# Mutating a minibinder against a Leuconostoc EAL domain-containing protein

The target is an EAL domain-containing protein from Leuconostoc.

Target sequence: MEKQFYFNAQPIVALNNYREYDVQFYELLLREVTTNCFPGQKFFDLIANETGNARFMLFFEQQIRLILQSKKINTVSINLDTVQLDYAATYIFLEKLSDLSAAIILEITEREYSAKTTTITDFILFAKSQGYRIVLDDIDVHSHLEAAEVDALGIIGVKISHEVIHKLPMPSFRRRITRFNAKMAAIHVDVIMEGVAEEAQVVRLFDLGIKYQQGYHFANQDMML

Starting binder: GADELFDEAITLIDRAMKLAKAYVSGKGDIKDVEETKKQIIVVGKKLAKGSSELFDHALMTIQHHAKKDPKAAYIYADLIEIFKALQ

Predicted complex (target, then binder):
């Protein structure tokens, strides 16, 4: 497994001002050794059954333990695919890592949540019972997801998809982001902007109150793992 | 090797889970459940000698199914005790 896959650690930062920031945690991104890209169908084929998913989750646990033991990274976020929530090994993985749960954030996409609301809600309750923090990923600012629903999940943050950052120059989009950020602040949920590639975007997002940011602009802080 | 024993153990445990669900809903035969549990014990003994890590995962898989389906939890109880003794 370690000859096929590795994890890149991409920082999520908190801006103190336009130029200074502190890394809050690193998102672990699965990569294929031969391409340095996400494995694609190879990964989905592997996790399509209990045995394959069990093998991957054993590998993932070992990698997370090595990463956190290094003391170079204190907190990581990880992604779980919705199909993995049907397998025992996923819950065993979380139970086994519960000794480190304060250092591990789970990322769930809004699309996955909307598609399997009961399954994802039950999963979030289980994960929180083990001590994990949860972030809701790939949020569209046009989402119909109500603040009260987000509050009921008891998650710590939401990520705005990189797909919309090109709209940042538009005043109507900036007003929408500002309203969304205010709604999340009212329920103590942090907002993270993905896909930040340029200093101008950093400055504009910070002026809108979005201090948590992720993207290629911060790539000098990436860790190859 | 230990990897092949693990794959066999996980497959058998998944089969036992499905048979246990069917039985407690009135659709299966307890003999099928008990036969599958015997096979799990045979593989589990071999796995315990081969890899403590993989054996512990197999035990946790059985425990997961017992927690997930309280109606079937009694079916797993003796299997859990046998596996704990093999640790």
């Amino acid at each position: 497994m370690e000859k096929q896959f590795y994890f890149n650690a991409q920082p999520i930062v908190a801006l103190n001002n336009y130029r200074e920031y502190d890394v809050q945690f690193y998102e672990l991104l699965l990569r294929e050794v031969t391409t340095n890209c996400f494995p694609g169908q190879k990964f989905f084929d592997l996790i399509a059954n209990e045995t394959g998913n069990a093998r991957f989750m054993l590998f993932f646990e070992q990698q997370i333990r090595l990463i956190l033991q290094s003391k170079k990274i204190n907190t990581v976020s990880i992604n779980l695919d919705t199909v993995q929530l049907d397998y025992a090994a996923t819950y065993i993985f979380l139970e086994k890592l519960s000794d480190l749960s304060a250092a591990i954030i789970l990322e769930i996409t809004e699309r996955e949540y909307s598609a399997k609301t009961t399954t994802i809600t039950d999963f979030i309750l289980f994960a929180k019972s083990q001590g994990y923090r949860i972030v809701l990923d790939d949020i569209d600012v046009h989402s119909h997801l109500e603040a009260a629903e987000v509050d009921a999940l008891g998650i710590i943050g939401v990520k705005i998809s990189h797909e919309v950052i090109h709209k940042l120059p538009m005043p109507s989009f900036r007003r929408r982001i500002t309203r969304f950020n205010a709604k999340m602040a009212a329920i103590h949920v942090d907002v993270i902007m993905e896909g930040v590639a340029e200093e101008a975007q950093v400055v504009r997002l910070f002026d809108l109150g979005i201090k948590y940011q992720q993207g290629y602009h911060f790539a000098n802080q990436d860790m190859m793992l | 090797g230990a990897d092949e024993l693990f794959d066999e153990a996980i497959t058998l445990i998944d089969r036992a889970m499905k048979l246990a669900k069917a039985y407690v809903s009135g659709k299966g035969d307890i003999k099928d459940v008990e036969e599958t549990k015997k096979q799990i014990i045979v593989v589990g003994k071999k796995l315990a000698k081969g890899s403590s890590e993989l054996f512990d995962h197999a035990l946790m898989t059985i425990q997961h199914h017992a927690k997930k389906d309280p109606k079937a939890a009694y079916i797993y109880a003796d299997l859990i005790e046998i596996f704990k003794a093999l640790q």

All structures and binding outcomes here come from prediction; none has been measured.

## Trial 1: M60->E and T61->L

Both mutations sit in binder helix 3, where M60 rests against target I92 and K96, and T61 grazes target A88 and I92. The pair ranks far lower than the starting design, which remains the incumbent. No reliable bound arrangement emerges. A carboxylate beside nonpolar I92 may be costly, but its effect cannot be separated from the leucine's.

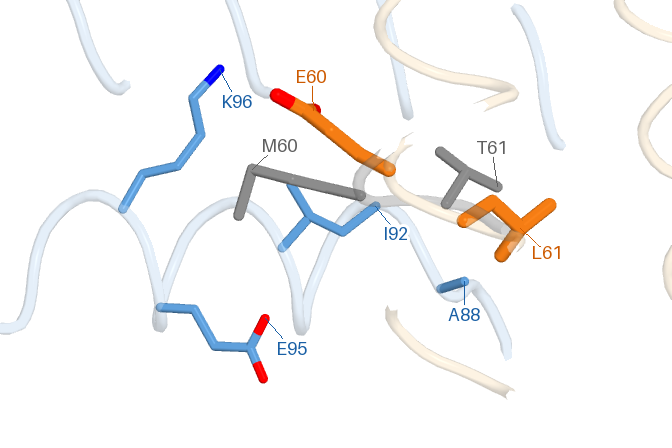
M60->E and T61->L beside target A88, I92, E95 and K96, with old side chains gray, new ones orange and target residues blue. Dashes in these pictures mark polar contacts in a single prediction; a bond that most other predictions lack is treated as absent in the text.

## Trial 2: H57->Y and M60->R

In helix 3, H57 lies against target L58, A89 and I92, while M60 meets target I92 and K96. Predicted binding is reduced. Both replacements keep those partners, and the tyrosine adds a hydrogen bond to the backbone of A89, so the contacts leave the decline unexplained.

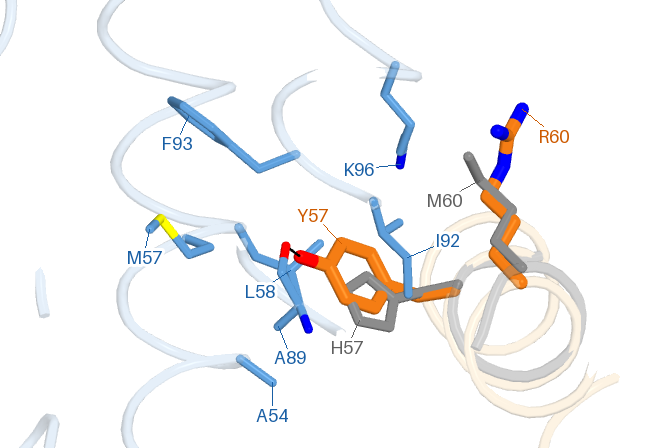
H57->Y and M60->R among target A54, L58, A89, I92 and K96.

## Trial 3: F6->I and M60->F

F6 in helix 1 covers target A54, R55 and L58; M60 in helix 3 touches target I92 and K96. These mutations are predicted to weaken binding greatly, and the binder cannot be placed with confidence. Isoleucine may cover less surface than the ring it replaces, or a rigid ring may fit poorly where methionine could bend.

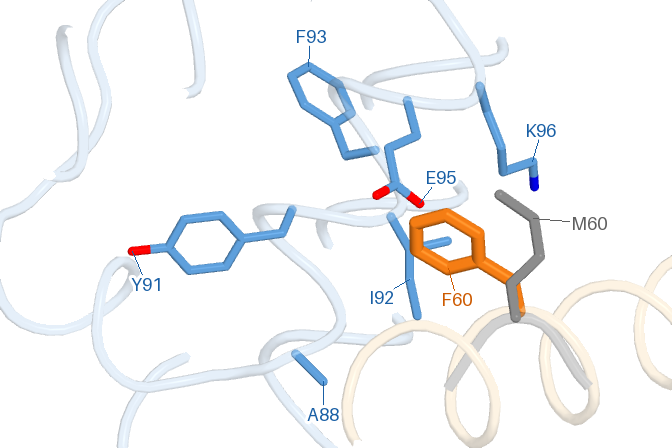
M60->F laid onto the incumbent's pose, near target Y91, I92, E95 and K96.

## Trial 4: E4->L, F6->Q and D7->L

Along helix 1, E4 has no stable partner, F6 meets target A54, R55 and L58, and D7 touches target T51 while forming a salt bridge with R55. The variant ranks far worse, with no dependable binding mode. Glutamine brings a polar amide to a largely nonpolar patch, and leucine cannot form the salt bridge; either could contribute.

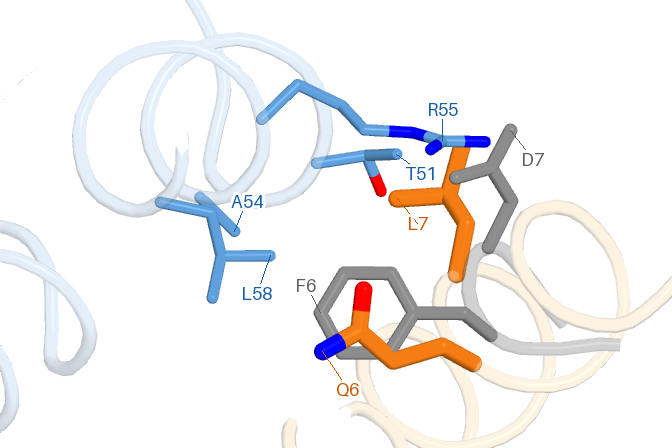
D7->L and F6->Q superposed on the incumbent's pose, with target T51, A54, R55 and L58.

## Trial 5: F6->I and I10->Q

Binder F6 contacts target A54, R55 and L58, and I10, one helical turn along, leans on target E50. Predicted binding is sharply reduced, and the complex becomes uncertain. A second poor result involving F6->I suggests that the ring matters, although neither trial tests that mutation alone.

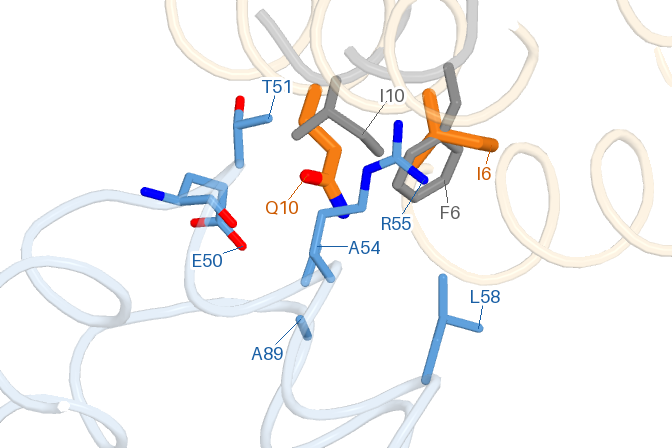
F6->I and I10->Q overlaid on the incumbent's pose, near target E50, A54, R55 and L58.

## Trial 6: I82->V

I82, in binder helix 4, makes no lasting contact with the target. Shortening it is predicted to be neutral, and the incumbent stays. Valine also lies off the interface, where losing one carbon probably matters little.

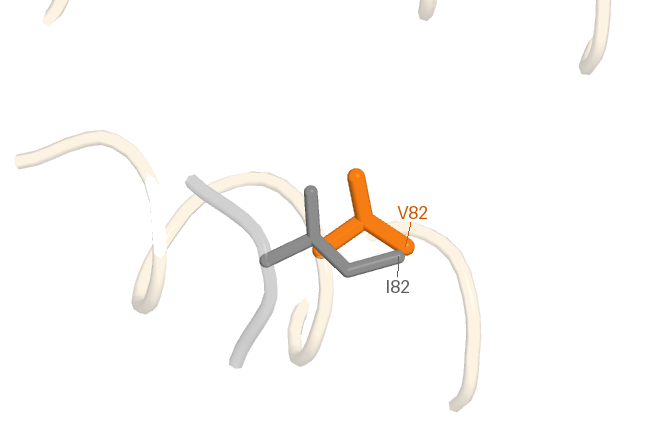
I82->V, with no target residue near enough to draw.

## Trial 7: F6->D, H57->L and K67->Y

F6 in helix 1 sits against target A54, R55 and L58. In helix 3, H57 meets target L58, A89 and I92, while K67 has no regular partner. The combination is predicted to be strongly deleterious and yields no trustworthy complex. Aspartate might pair with R55, but it sacrifices the ring's nonpolar surface; losing the histidine may also count.

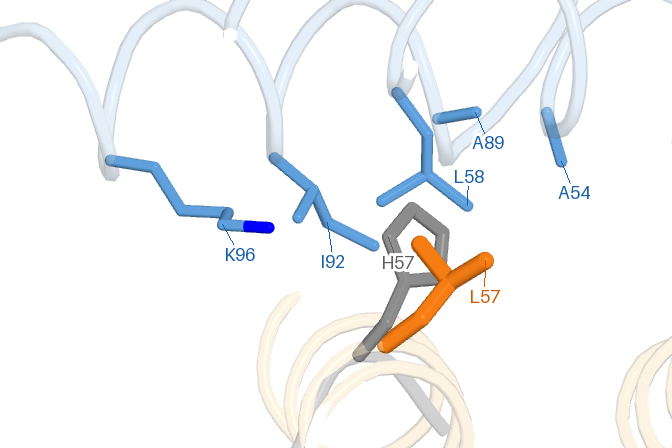
H57->L laid onto the incumbent's pose, with target A54, L58, A89, I92 and K96.

## Trial 8: E8->K, F83->Y and A85->K

Neither E8 in helix 1 nor F83 and A85 in helix 4 consistently reach the target. Predicted binding is essentially unchanged, so the mutations are dropped. The new residues also stay clear of the interface, which may be why the added positive charge makes little difference.

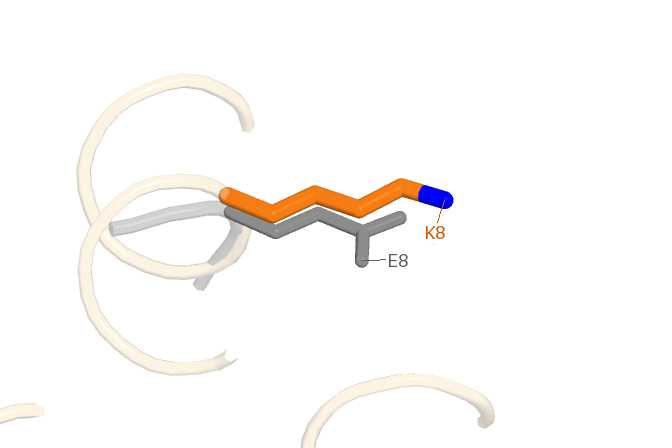
E8->K, with no target residue within drawing range.

## Trial 9: A20->S and A77->R

A20 in helix 1 and A77 in helix 4 both lack stable target contacts. This variant ranks higher and becomes the incumbent. Neither new side chain engages the target, so direct contacts do not explain the gain. An effect on helix packing or overall charge is possible, from either mutation.

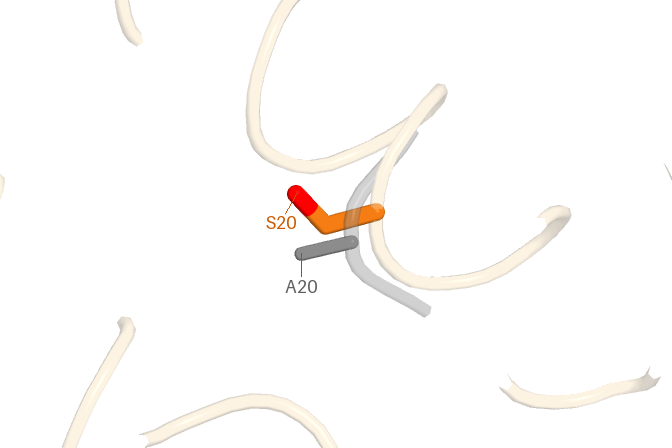
A20->S, with no target residue close enough to show.

## Trial 10: D3->Q

In the new incumbent, D3 of helix 1 rests against target R55 and shares a backbone hydrogen bond with it. The mutation is predicted to weaken binding. Glutamine still touches R55, but the hydrogen bond disappears. That loss, along with the removal of a negative charge beside arginine, is the likely cause.

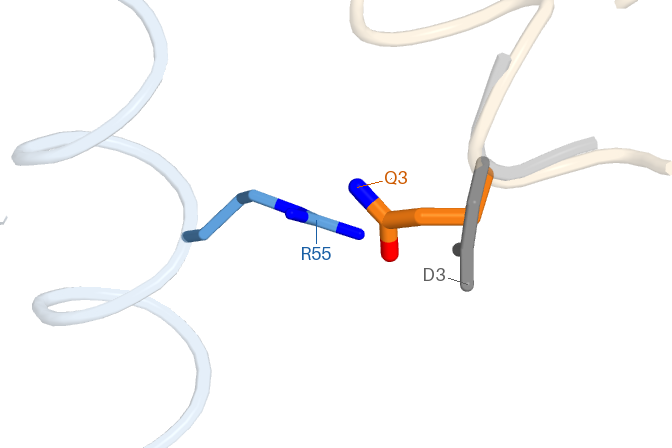
D3->Q next to target R55.

## Trial 11: D14->N

D14 in helix 1 holds its negative charge close to that of target E50. With asparagine there, the design ranks far lower. The amide touches E50 and hydrogen-bonds to it, which looks favorable and does not account for the result. Relieving an apparent repulsion need not improve predicted binding.

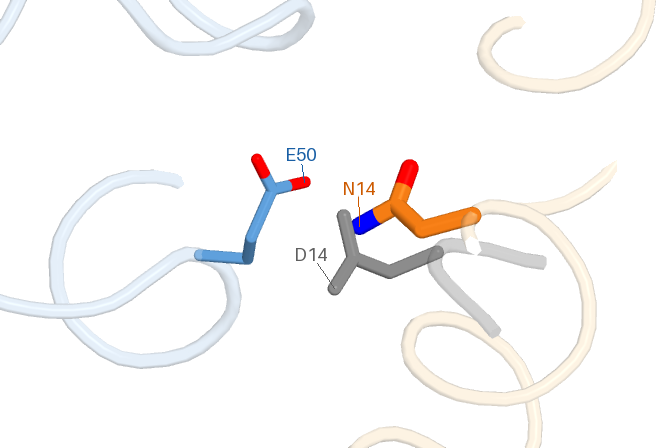
D14->N next to target E50.

## Trial 12: D7->S and I10->R

On helix 1, D7 forms a salt bridge with target R55 and touches target T51, while I10 lies across target E50 and T51. Predicted binding is greatly reduced, and the binder finds no well-defined placement. Serine gives up the charge pair, and arginine, though complementary to E50, may fit poorly in place of compact isoleucine.

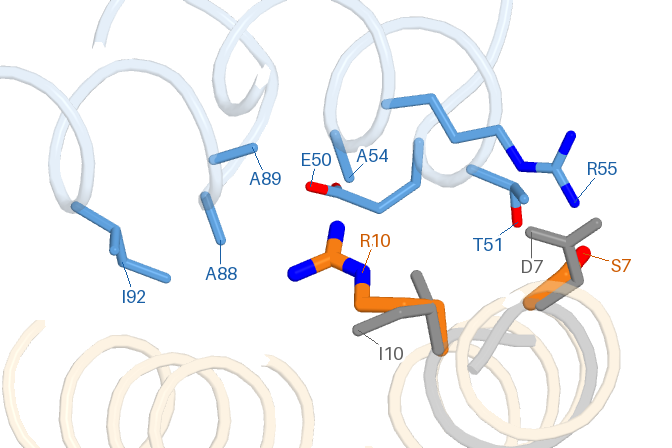
I10->R and D7->S superposed on the incumbent's pose, near target E50, T51, A54 and R55.

## Trial 13: T61->F

T61 in helix 3 only brushes target A88 and I92. The mutation is predicted to be deleterious. Yet the ring reaches target E50, A54, A88, A89 and I92, binder D7 gains packing against target R55, and binder H57 touches and hydrogen-bonds to target K96. The added contacts do not explain the decline; perhaps the bulky ring shifts the helices into a poorer overall fit.

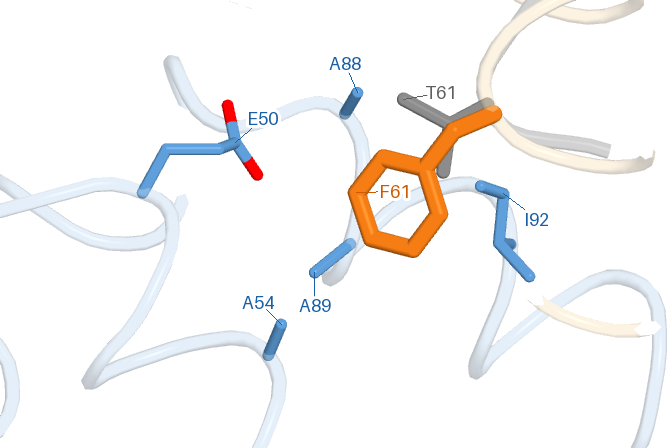
T61->F among target E50, A54, A88, A89 and I92.

## Trial 14: H65->F

H65, a turn further along helix 3, makes glancing contact with target A88. The mutation is predicted to strengthen binding greatly and joins the incumbent. Phenylalanine settles against A88, and binder T11 gains a backbone hydrogen bond with target T51. A nonpolar ring probably suits alanine's methyl group better than histidine does, and it may help seat helix 1 as well.

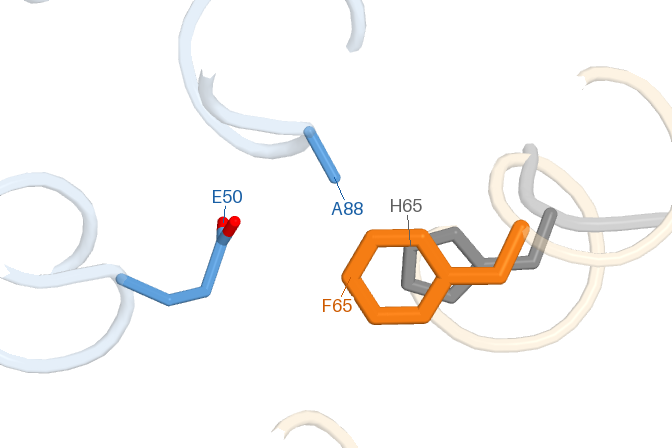
H65->F with target E50 and A88.

## Trial 15: F6->M, H64->M and F65->N

F6 in helix 1 contacts target A54, R55 and L58. In helix 3, H64 meets target A88 and Y91, and F65 also covers A88. The variant ranks far worse, and its bound geometry is unresolved. Removing three rings at once plausibly costs too much packing, though their separate shares are unknown.

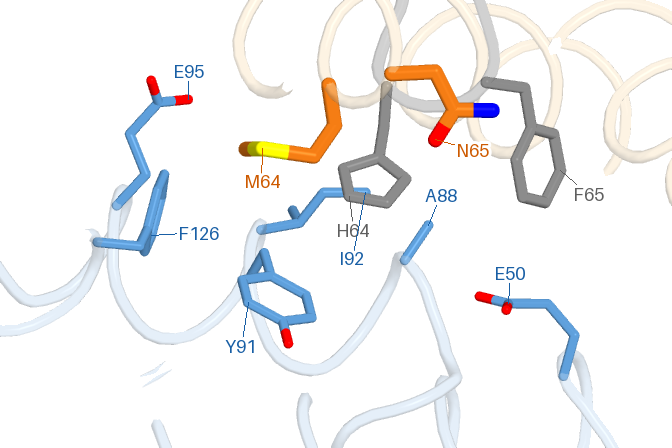
H64->M and F65->N near target E50, A88, Y91 and I92.

## Trial 16: V42->K

V42 belongs to binder helix 2 and has no persistent target partner. Predicted binding is about the same, and the incumbent is retained. Lysine finds no partner either, consistent with this helix lying outside the binding face.

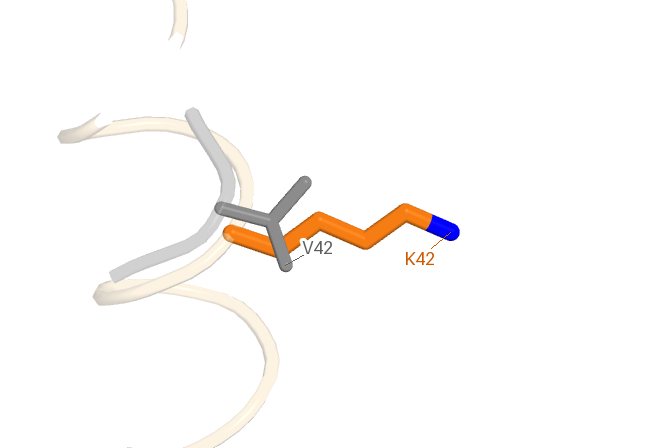
V42->K, with no target residue near enough to appear.

## Trial 17: A16->L, M60->R and Y74->F

A16 in helix 1 and Y74 in helix 4 lack sustained target contacts, whereas M60 in helix 3 lies against target I92 and K96. Together the mutations are predicted to be beneficial, and all are kept. Arginine preserves both contacts, probably through its long aliphatic stem, while L16 and F74 remain off the interface. Since M60->R also appears in the lower-ranked variant of trial 2, it cannot be credited alone; altered packing within the binder may contribute.

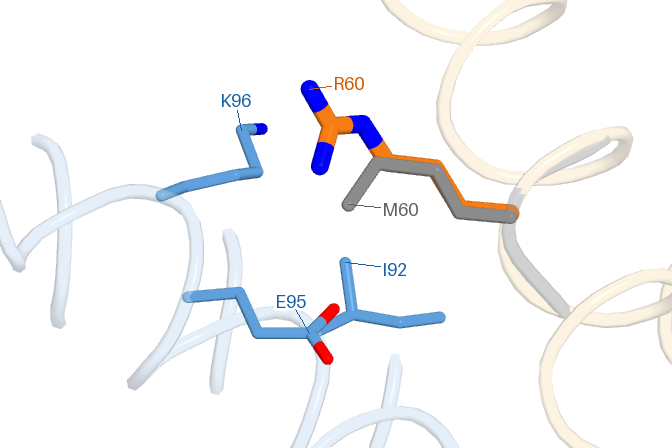
M60->R beside target I92, E95 and K96.

## The final design

The last incumbent is the best overall and ranks far higher than the start. It carries A16->L, A20->S, M60->R, H65->F, Y74->F and A77->R, and its interface is predicted with confidence.

Final binder: GADELFDEAITLIDRLMKLSKAYVSGKGDIKDVEETKKQIIVVGKKLAKGSSELFDHALRTIQHFAKKDPKAAFIYRDLIEIFKALQ

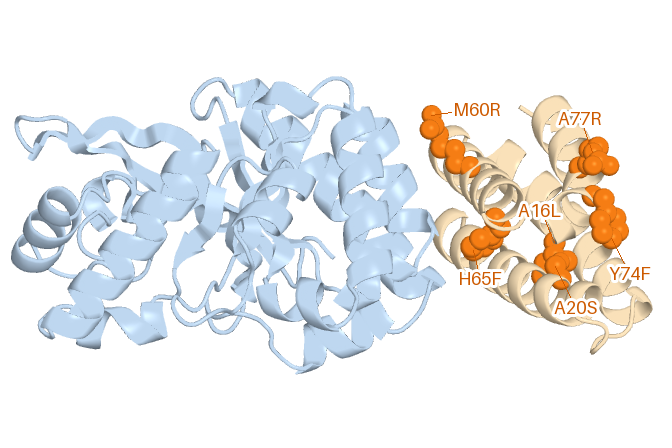
The final complex, with the target pale blue, the binder pale orange and side chains that differ from the start as orange spheres.

## What this target wants from a binder

The predictions favor a face built from binder helices 1 and 3. On helix 1, they favor acidic D3 and D7 beside target R55, aromatic F6 over target A54 and L58, and nonpolar I10 against target E50 and T51, with binder T11 hydrogen-bonding to T51. Binder D14 is preferred to asparagine despite its nearness to E50. Single mutations support D3 and D14, while the case for F6, D7 and I10 rests on combined changes.

On helix 3, the clearest preference is a nonpolar ring at position 65 against target A88. The favored design also keeps H57 against target A54, A89 and I92, H64 against target A88 and Y91, and a small threonine at 61. Position 60 accommodates long, flexible methionine or arginine across target I92 and K96.

The predictions argue against replacing binder F6, neutralizing the interface aspartates or adding bulk at 61, and, less directly, against glutamate or phenylalanine at 60. Extra contacts alone do not ensure better predicted binding, and changes outside the interface, though often neutral, can improve it.